Researcher: The target is the ribosomal processing cysteine protease Prp from a Bacillota bacterium: MTMIRIELYRTLHGEIKGFLVKGHAGMAEKGRDIVCAAVSVLTQTVVLGLTQYLGLQPEVKRKKGYLSCLLTQQEHREEVRAIFETMALGLKDIVGQYPDFVQMEEHRR

The starting minibinder, our first baseline, has 72 residues: MKIFEEMLKADVKTLLKNVKPKNRKEIKEIAESPKAKAILAKADSGSSKGKLAAIKFMMKVVKEVLKAEKNS

Folding the sequences together gives this model.
């Protein structure tokens, strides 16, 4: 059973600055594929919001079963906070409903 | 230029590939509802509040999909 792992990166002041998701590709298992799709849609929607809504340029790395996003720009703090925190609430809800398929860790630096 | 409408279409396509067939109609109806169309139209008109609302709506669609899948 392949676990989806989410890492959420926060500043020392509590602001989300990025995330890493891995393990959201792999062998089909009943109930897992939709959770993988849900995590993928939530995280990709954030990247598109940062780029297409706010015009920012986060550092994004993509490969099979791996997505990371790091934002160092300081512009649009309220909007960035809204986008990232909405994603975090959605991911936490998924973790709560599907703990056998997905886990999330938060890191402060 | 309908960036946010295209974003929702791509998200819905990804989700529908992975849901039980009996839930596809409900999910499409949510995504194609008058409410969804109004939110996307406002976002694509350039409204900042509209764009944020569209992003939040796209994330809400994920929640609704998972709810439907859990109940069936």
């Amino acid at each position: 059973m392949t676990m989806i792992r989410i890492e959420l990166y926060r500043t020392l002041h509590g602001e989300i600055k990025g995330f890493l998701v891995k393990g959201h590709a792999g062998m089909a298992e009943k109930g897992r594929d939709i959770v993988c799709a849900a995590v993928s849609v939530l995280t990709q929607t954030v990247v598109l919001g940062l780029t297409q809504y706010l015009g920012l340029q986060p550092e994004v790395k993509r490969k099979k079963g791996y997505l990371s996003c790091l934002l160092t720009q300081q512009e649009h703090r309220e909007e960035v906070r809204a986008i990232f925190e909405t994603m975090a609430l959605g991911l936490k809800d998924i973790v709560g409903q599907y703990p056998d398929f997905v886990q999330m860790e938060e890191h402060r630096r | 230029m309908k960036i946010f409408e295209e974003m929702l279409k791509a998200d819905v396509k990804t989700l529908l590939k992975n849901v039980k067939p009996k839930n596809r109609k409900e999910i499409k109806e949510i995504a194609e509802s008058p409410k969804a169309k109004a939110i996307l139209a406002k976002a694509d008109s350039g409204s900042s509040k509209g764009k944020l609302a569209a992003i939040k709506f796209m994330m809400k669609v994920v929640k609704e999909v998972l709810k439907a899948e859990k109940n069936s």

Where does it sit?

Modeller: Binder helices 1 and 4 lie against a mostly helical site. Its largely nonpolar floor includes target Ala37, Ala38, Val41, Leu42, Thr45 and Leu48, with Asp33 and Ile34 at one end and Gln52 and Tyr53 at the other. All structures and binding changes here are computed predictions, unconfirmed by measurement.

Researcher: What does L52I do in binder helix 4?

Modeller: It is predicted to impair binding greatly. Binder Leu52 touches target Tyr53 and Ala82, while isoleucine keeps only Ala82. Binder Met58 and Met59 also lose target Thr45, among other shifts. Branching close to the backbone may shorten the side chain's reach and unsettle the helix.

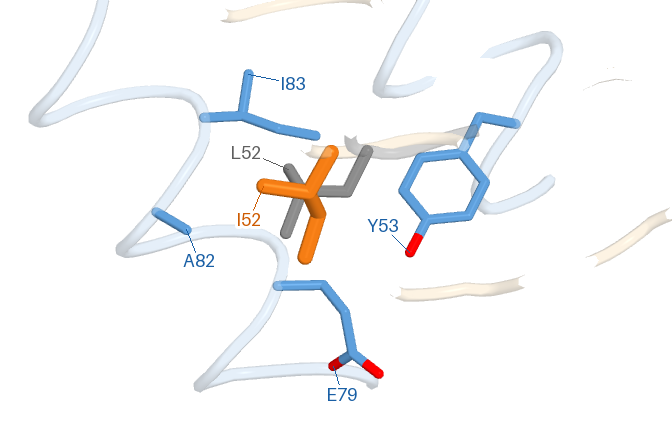
L52I beside target Tyr53, Ala82 and Ile83, with the old side chain gray, the new one orange and target residues blue. The close-ups each come from a single predicted structure, whose polar contacts are dashed; the description keeps to bonds found in a majority of the models.

Researcher: And V62T, further along that helix?

Modeller: This mutant scores below the baseline. Binder Val62 rests against target Ala38, Val41 and Leu42, and threonine loses Val41. The shapes are similar, but a hydroxyl probably suits this nonpolar patch less than a methyl does.

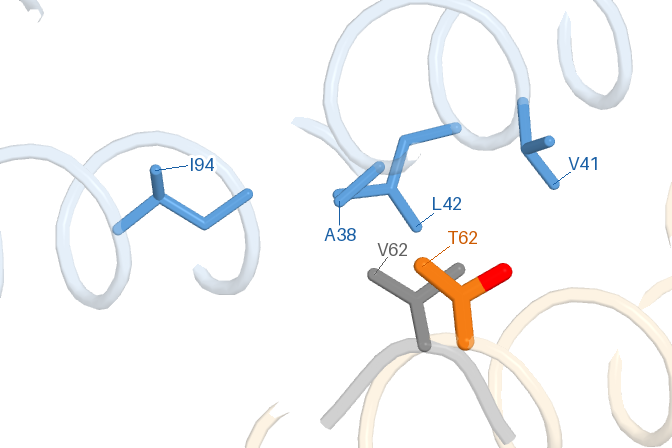
V62T with target Ala38, Val41, Leu42 and Ile94.

Researcher: What about L15M in helix 1?

Modeller: It is a poorer predicted binder. Methionine keeps leucine's contacts with target Ala37 and Val41 and adds Ala38, so the contacts don't explain the drop. Its more flexible chain may cost more to hold in place.

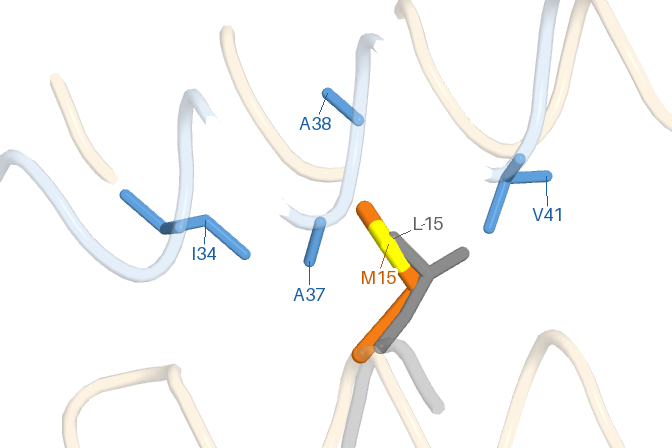
L15M with target Ala37, Ala38 and Val41.

Researcher: How does N18S fare, near the end of helix 1?

Modeller: It is predicted to bind better and becomes the baseline. Binder Asn18 lies against target Asp33, Ile34 and Ala37. Serine gives up Ala37, keeps the others and hydrogen-bonds to the Asp33 backbone. Its short side chain may place the hydroxyl well enough to outweigh losses elsewhere, as binder Val19 leaves target Ile34 and binder Ile55 trades target Tyr53 for Leu48.

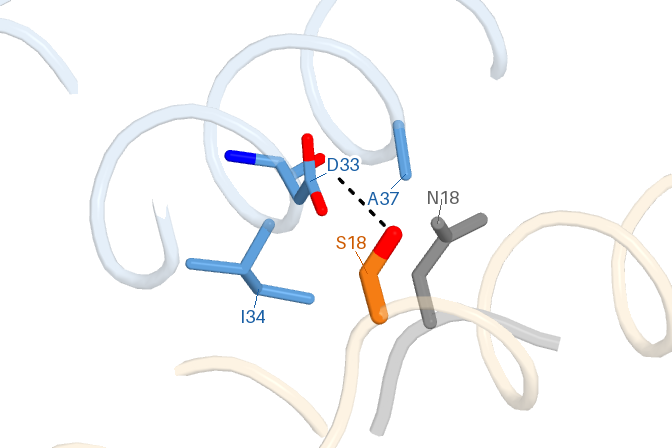
N18S with target Asp33, Ile34 and Ala37.

Researcher: With Ser18 in the binder, what does E69F do in helix 4?

Modeller: It scores far below the baseline. Binder Glu69 only grazes target Ile34 and Tyr98, and the mutant cannot be placed reliably, so there are no new contacts to interpret.

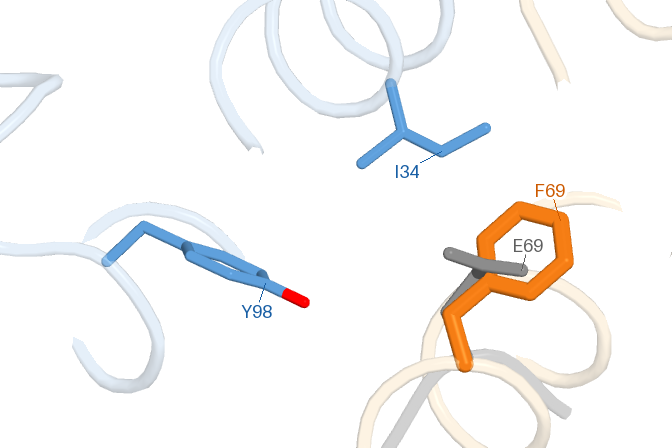
E69F with target Ile34 and Tyr98.

Researcher: What happens with L15P?

Modeller: The mutant is expected to be a much weaker binder. Binder Leu15 covers target Ala37 and Val41, whereas the proline version has no dependable pose. Proline lacks the backbone hydrogen a helix uses for bonding, so it plausibly distorts helix 1.

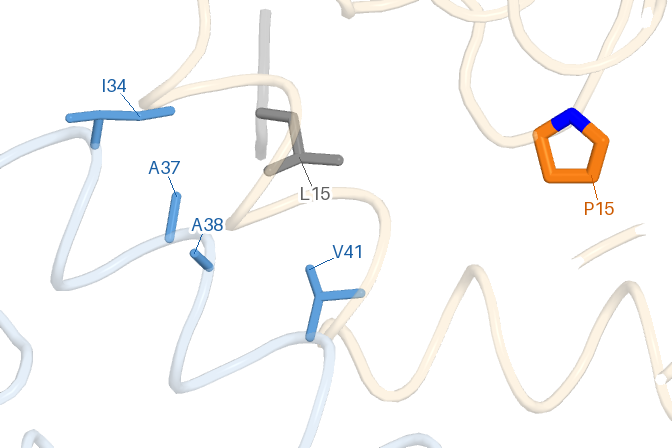
L15P laid onto the earlier design's pose, with target Ala37, Ala38 and Val41.

Researcher: And D11N, which removes a charge from helix 1?

Modeller: Predicted binding is about unchanged, so the baseline keeps Asp11. Both side chains touch target Val41. Asparagine adds a hydrogen bond to target Thr45, but binder Lys51 loses its bond to target Gln52, and other contacts shift. The gains and losses may cancel.

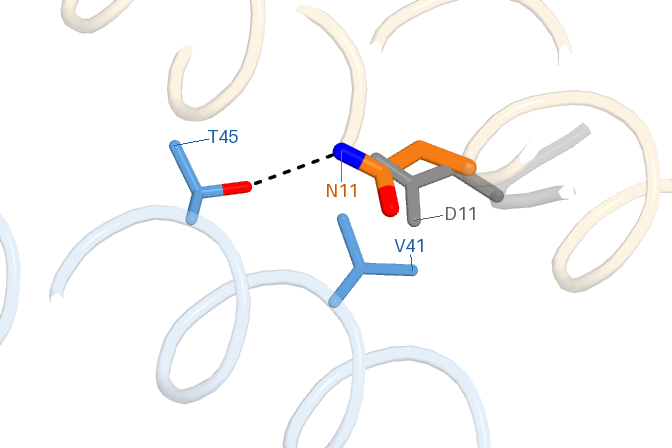
D11N with target Val41 and Thr45.

Researcher: What does E69Y give?

Modeller: A much poorer predicted binder, with no trustworthy pose. Glutamate's faint contact with target Ile34 and Tyr98 doesn't explain that. Since both aromatic replacements fare alike, this position may lack room for a ring, or its charge may support the binder's own fold.

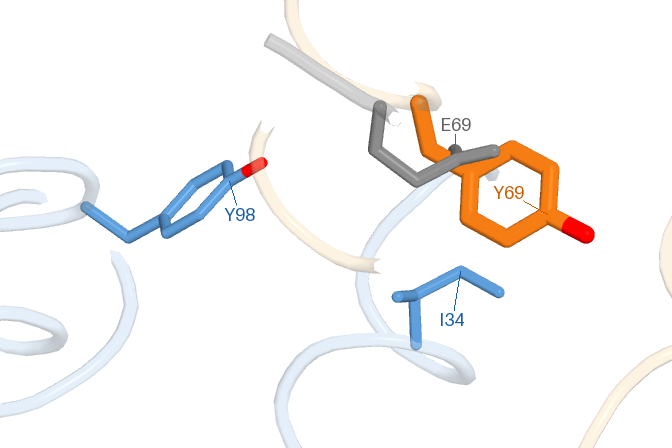
E69Y with target Ile34 and Tyr98.

Researcher: How about F4S, early in helix 1?

Modeller: It is predicted to bind far worse. In the baseline, binder Phe4 leans on target Leu48 and Gln52. The mutant's placement is uncertain, but serine is probably too small and polar to cover that surface.

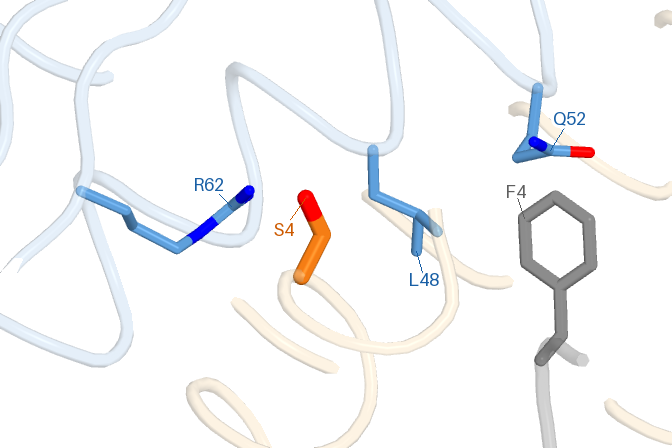
F4S laid onto the earlier design's pose, with target Leu48, Gln52 and Arg62.

Researcher: And K51I in helix 4?

Modeller: That replacement is predicted to impair binding severely. Binder Lys51 lies along target Tyr53 and hydrogen-bonds to the backbone of target Gln52. Isoleucine keeps the ring contact, but its side chain cannot donate that bond. Binder Phe4 also loses target Gln52, and binder Leu52 loses target Tyr53. New contacts from helix 1 apparently don't compensate.

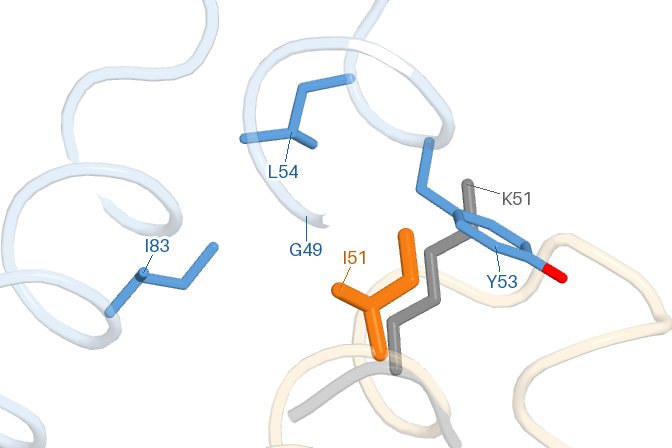
K51I with the old binder laid onto the new pose, beside target Gly49, Tyr53, Leu54 and Ile83.

Researcher: What does S48N do in the same helix?

Modeller: It scores below the baseline. Binder Ser48 only brushes target Tyr53, while asparagine sits against it more fully. Binder Ile55 switches from target Leu48 to Tyr53, and binder Leu66 gains target Tyr98. The helix may sit less favorably, though the contacts give no clear cause.

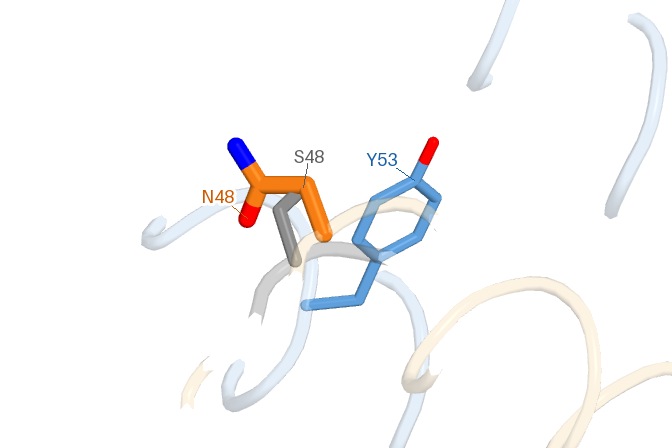
S48N with target Tyr53.

Researcher: What is the outcome for F4I?

Modeller: It is expected to be a far weaker binder, and no reliable pose emerges. Isoleucine is nonpolar, but its branched shape presumably cannot stand in for a flat ring against target Leu48 and Gln52.

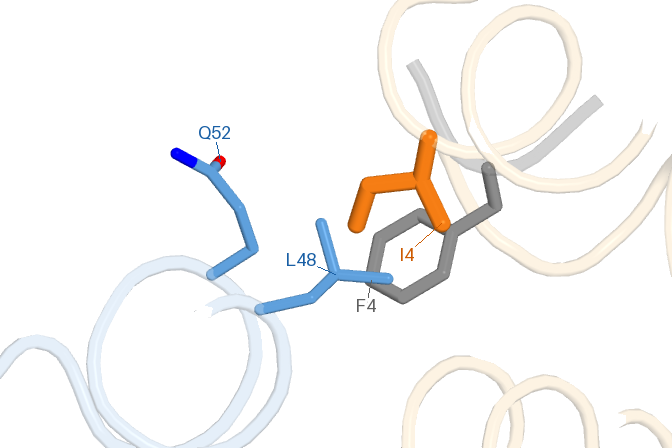
F4I laid onto the earlier design's pose, with target Leu48 and Gln52.

Researcher: And F4Y?

Modeller: It scores far below the baseline. Tyrosine still touches target Leu48 and now hydrogen-bonds to the backbone of target Gln52, while binder Lys51 loses its own bond there. Binder Ile55 also moves from target Leu48 to Tyr53. The added hydroxyl may displace the lysine, so even keeping the ring seems insufficient.

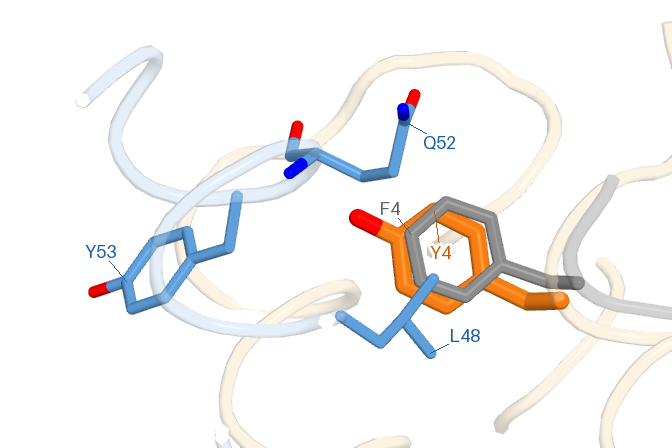
F4Y with target Leu48, Gln52 and Tyr53.

Researcher: How does L52F compare?

Modeller: It scores about level with the baseline and is not carried forward. Binder Leu52 now touches only target Tyr53, and phenylalanine keeps that while adding Ala82. Taken with L52I, this suggests that reaching Tyr53 matters more here than touching Ala82.

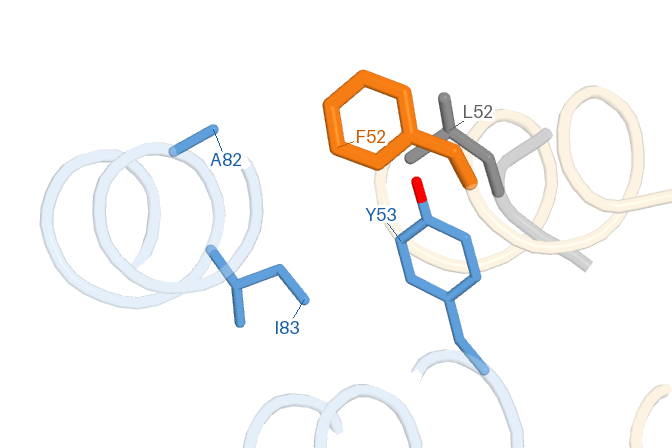
L52F with target Tyr53, Ala82 and Ile83.

Researcher: What about F4K?

Modeller: This mutant is predicted to bind much worse, and its position on the target is unresolved. A flexible, charged chain is probably a poor substitute for the ring covering target Leu48 and Gln52.

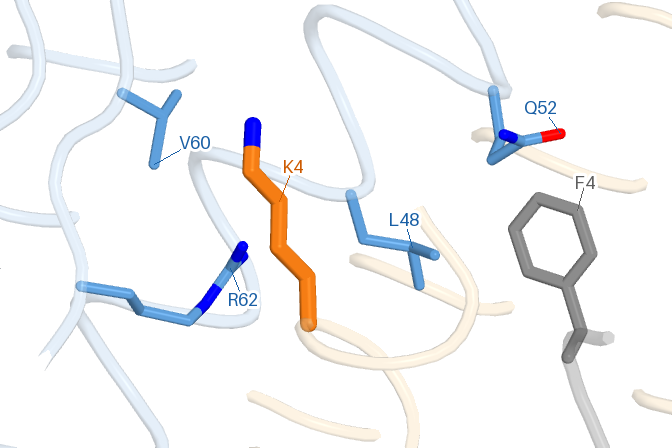
F4K laid onto the earlier design's pose, with target Leu48, Gln52, Val60 and Arg62.

Researcher: And K56F in helix 4?

Modeller: It is predicted to improve binding and becomes the baseline. Binder Lys56 has no consistent contact with the target, whereas phenylalanine settles against target Ala82 and Thr86. The ring likely buries their methyl groups and widens the interface, outweighing the contact binder Leu66 loses with target Ala38.

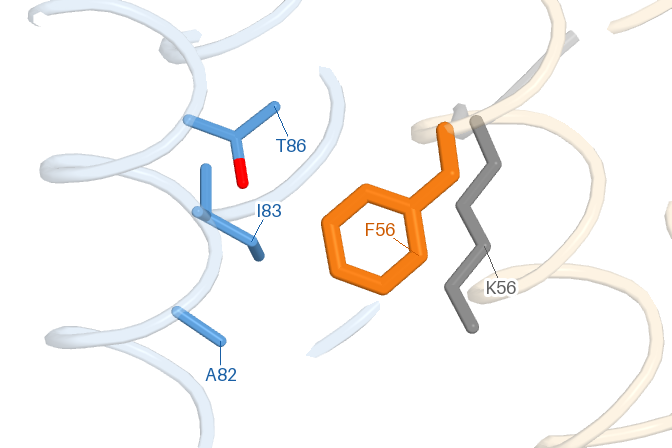
K56F with target Ala82, Ile83 and Thr86.

Researcher: Which design is best overall?

Modeller: The one carrying N18S and K56F. It is predicted to bind far better than the start, with a confidently modelled interface: MKIFEEMLKADVKTLLKSVKPKNRKEIKEIAESPKAKAILAKADSGSSKGKLAAIFFMMKVVKEVLKAEKNS

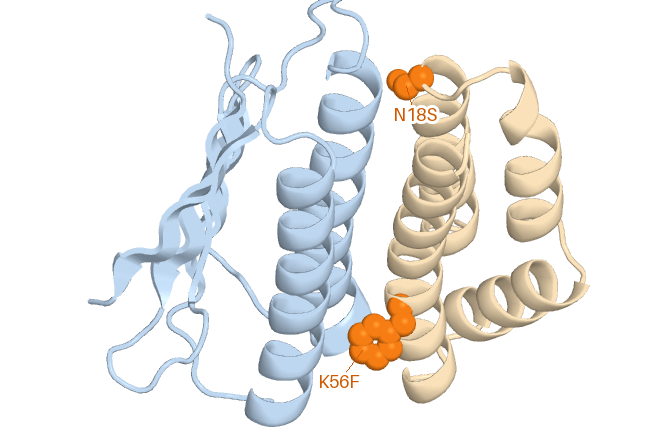
The final complex, with the target pale blue, the binder pale orange and the N18S and K56F side chains as orange spheres.

Researcher: What does this target want from a binder?

Modeller: The predictions favor a nonpolar core, with binder Leu15, Ile55, Met58, Met59 and Val62 covering the target helix from Ala37 to Gly49, though only Leu15 and Val62 are probed by replacements. Around target Gln52 and Tyr53, they favor phenylalanine at binder position 4, a hydrogen-bonding lysine at 51, and leucine or phenylalanine at 52. The predicted gains lie at the margins: a small hydroxyl at binder position 18 for the backbone of target Asp33, and a ring at 56 for target Ala82 and Thr86.

On the binder, they argue against replacing Phe4 even with tyrosine, and against methionine or proline at 15, asparagine at 48, isoleucine at 51 or 52, threonine at 62 and aromatic rings at 69. An added contact or hydrogen bond alone does not assure better predicted binding.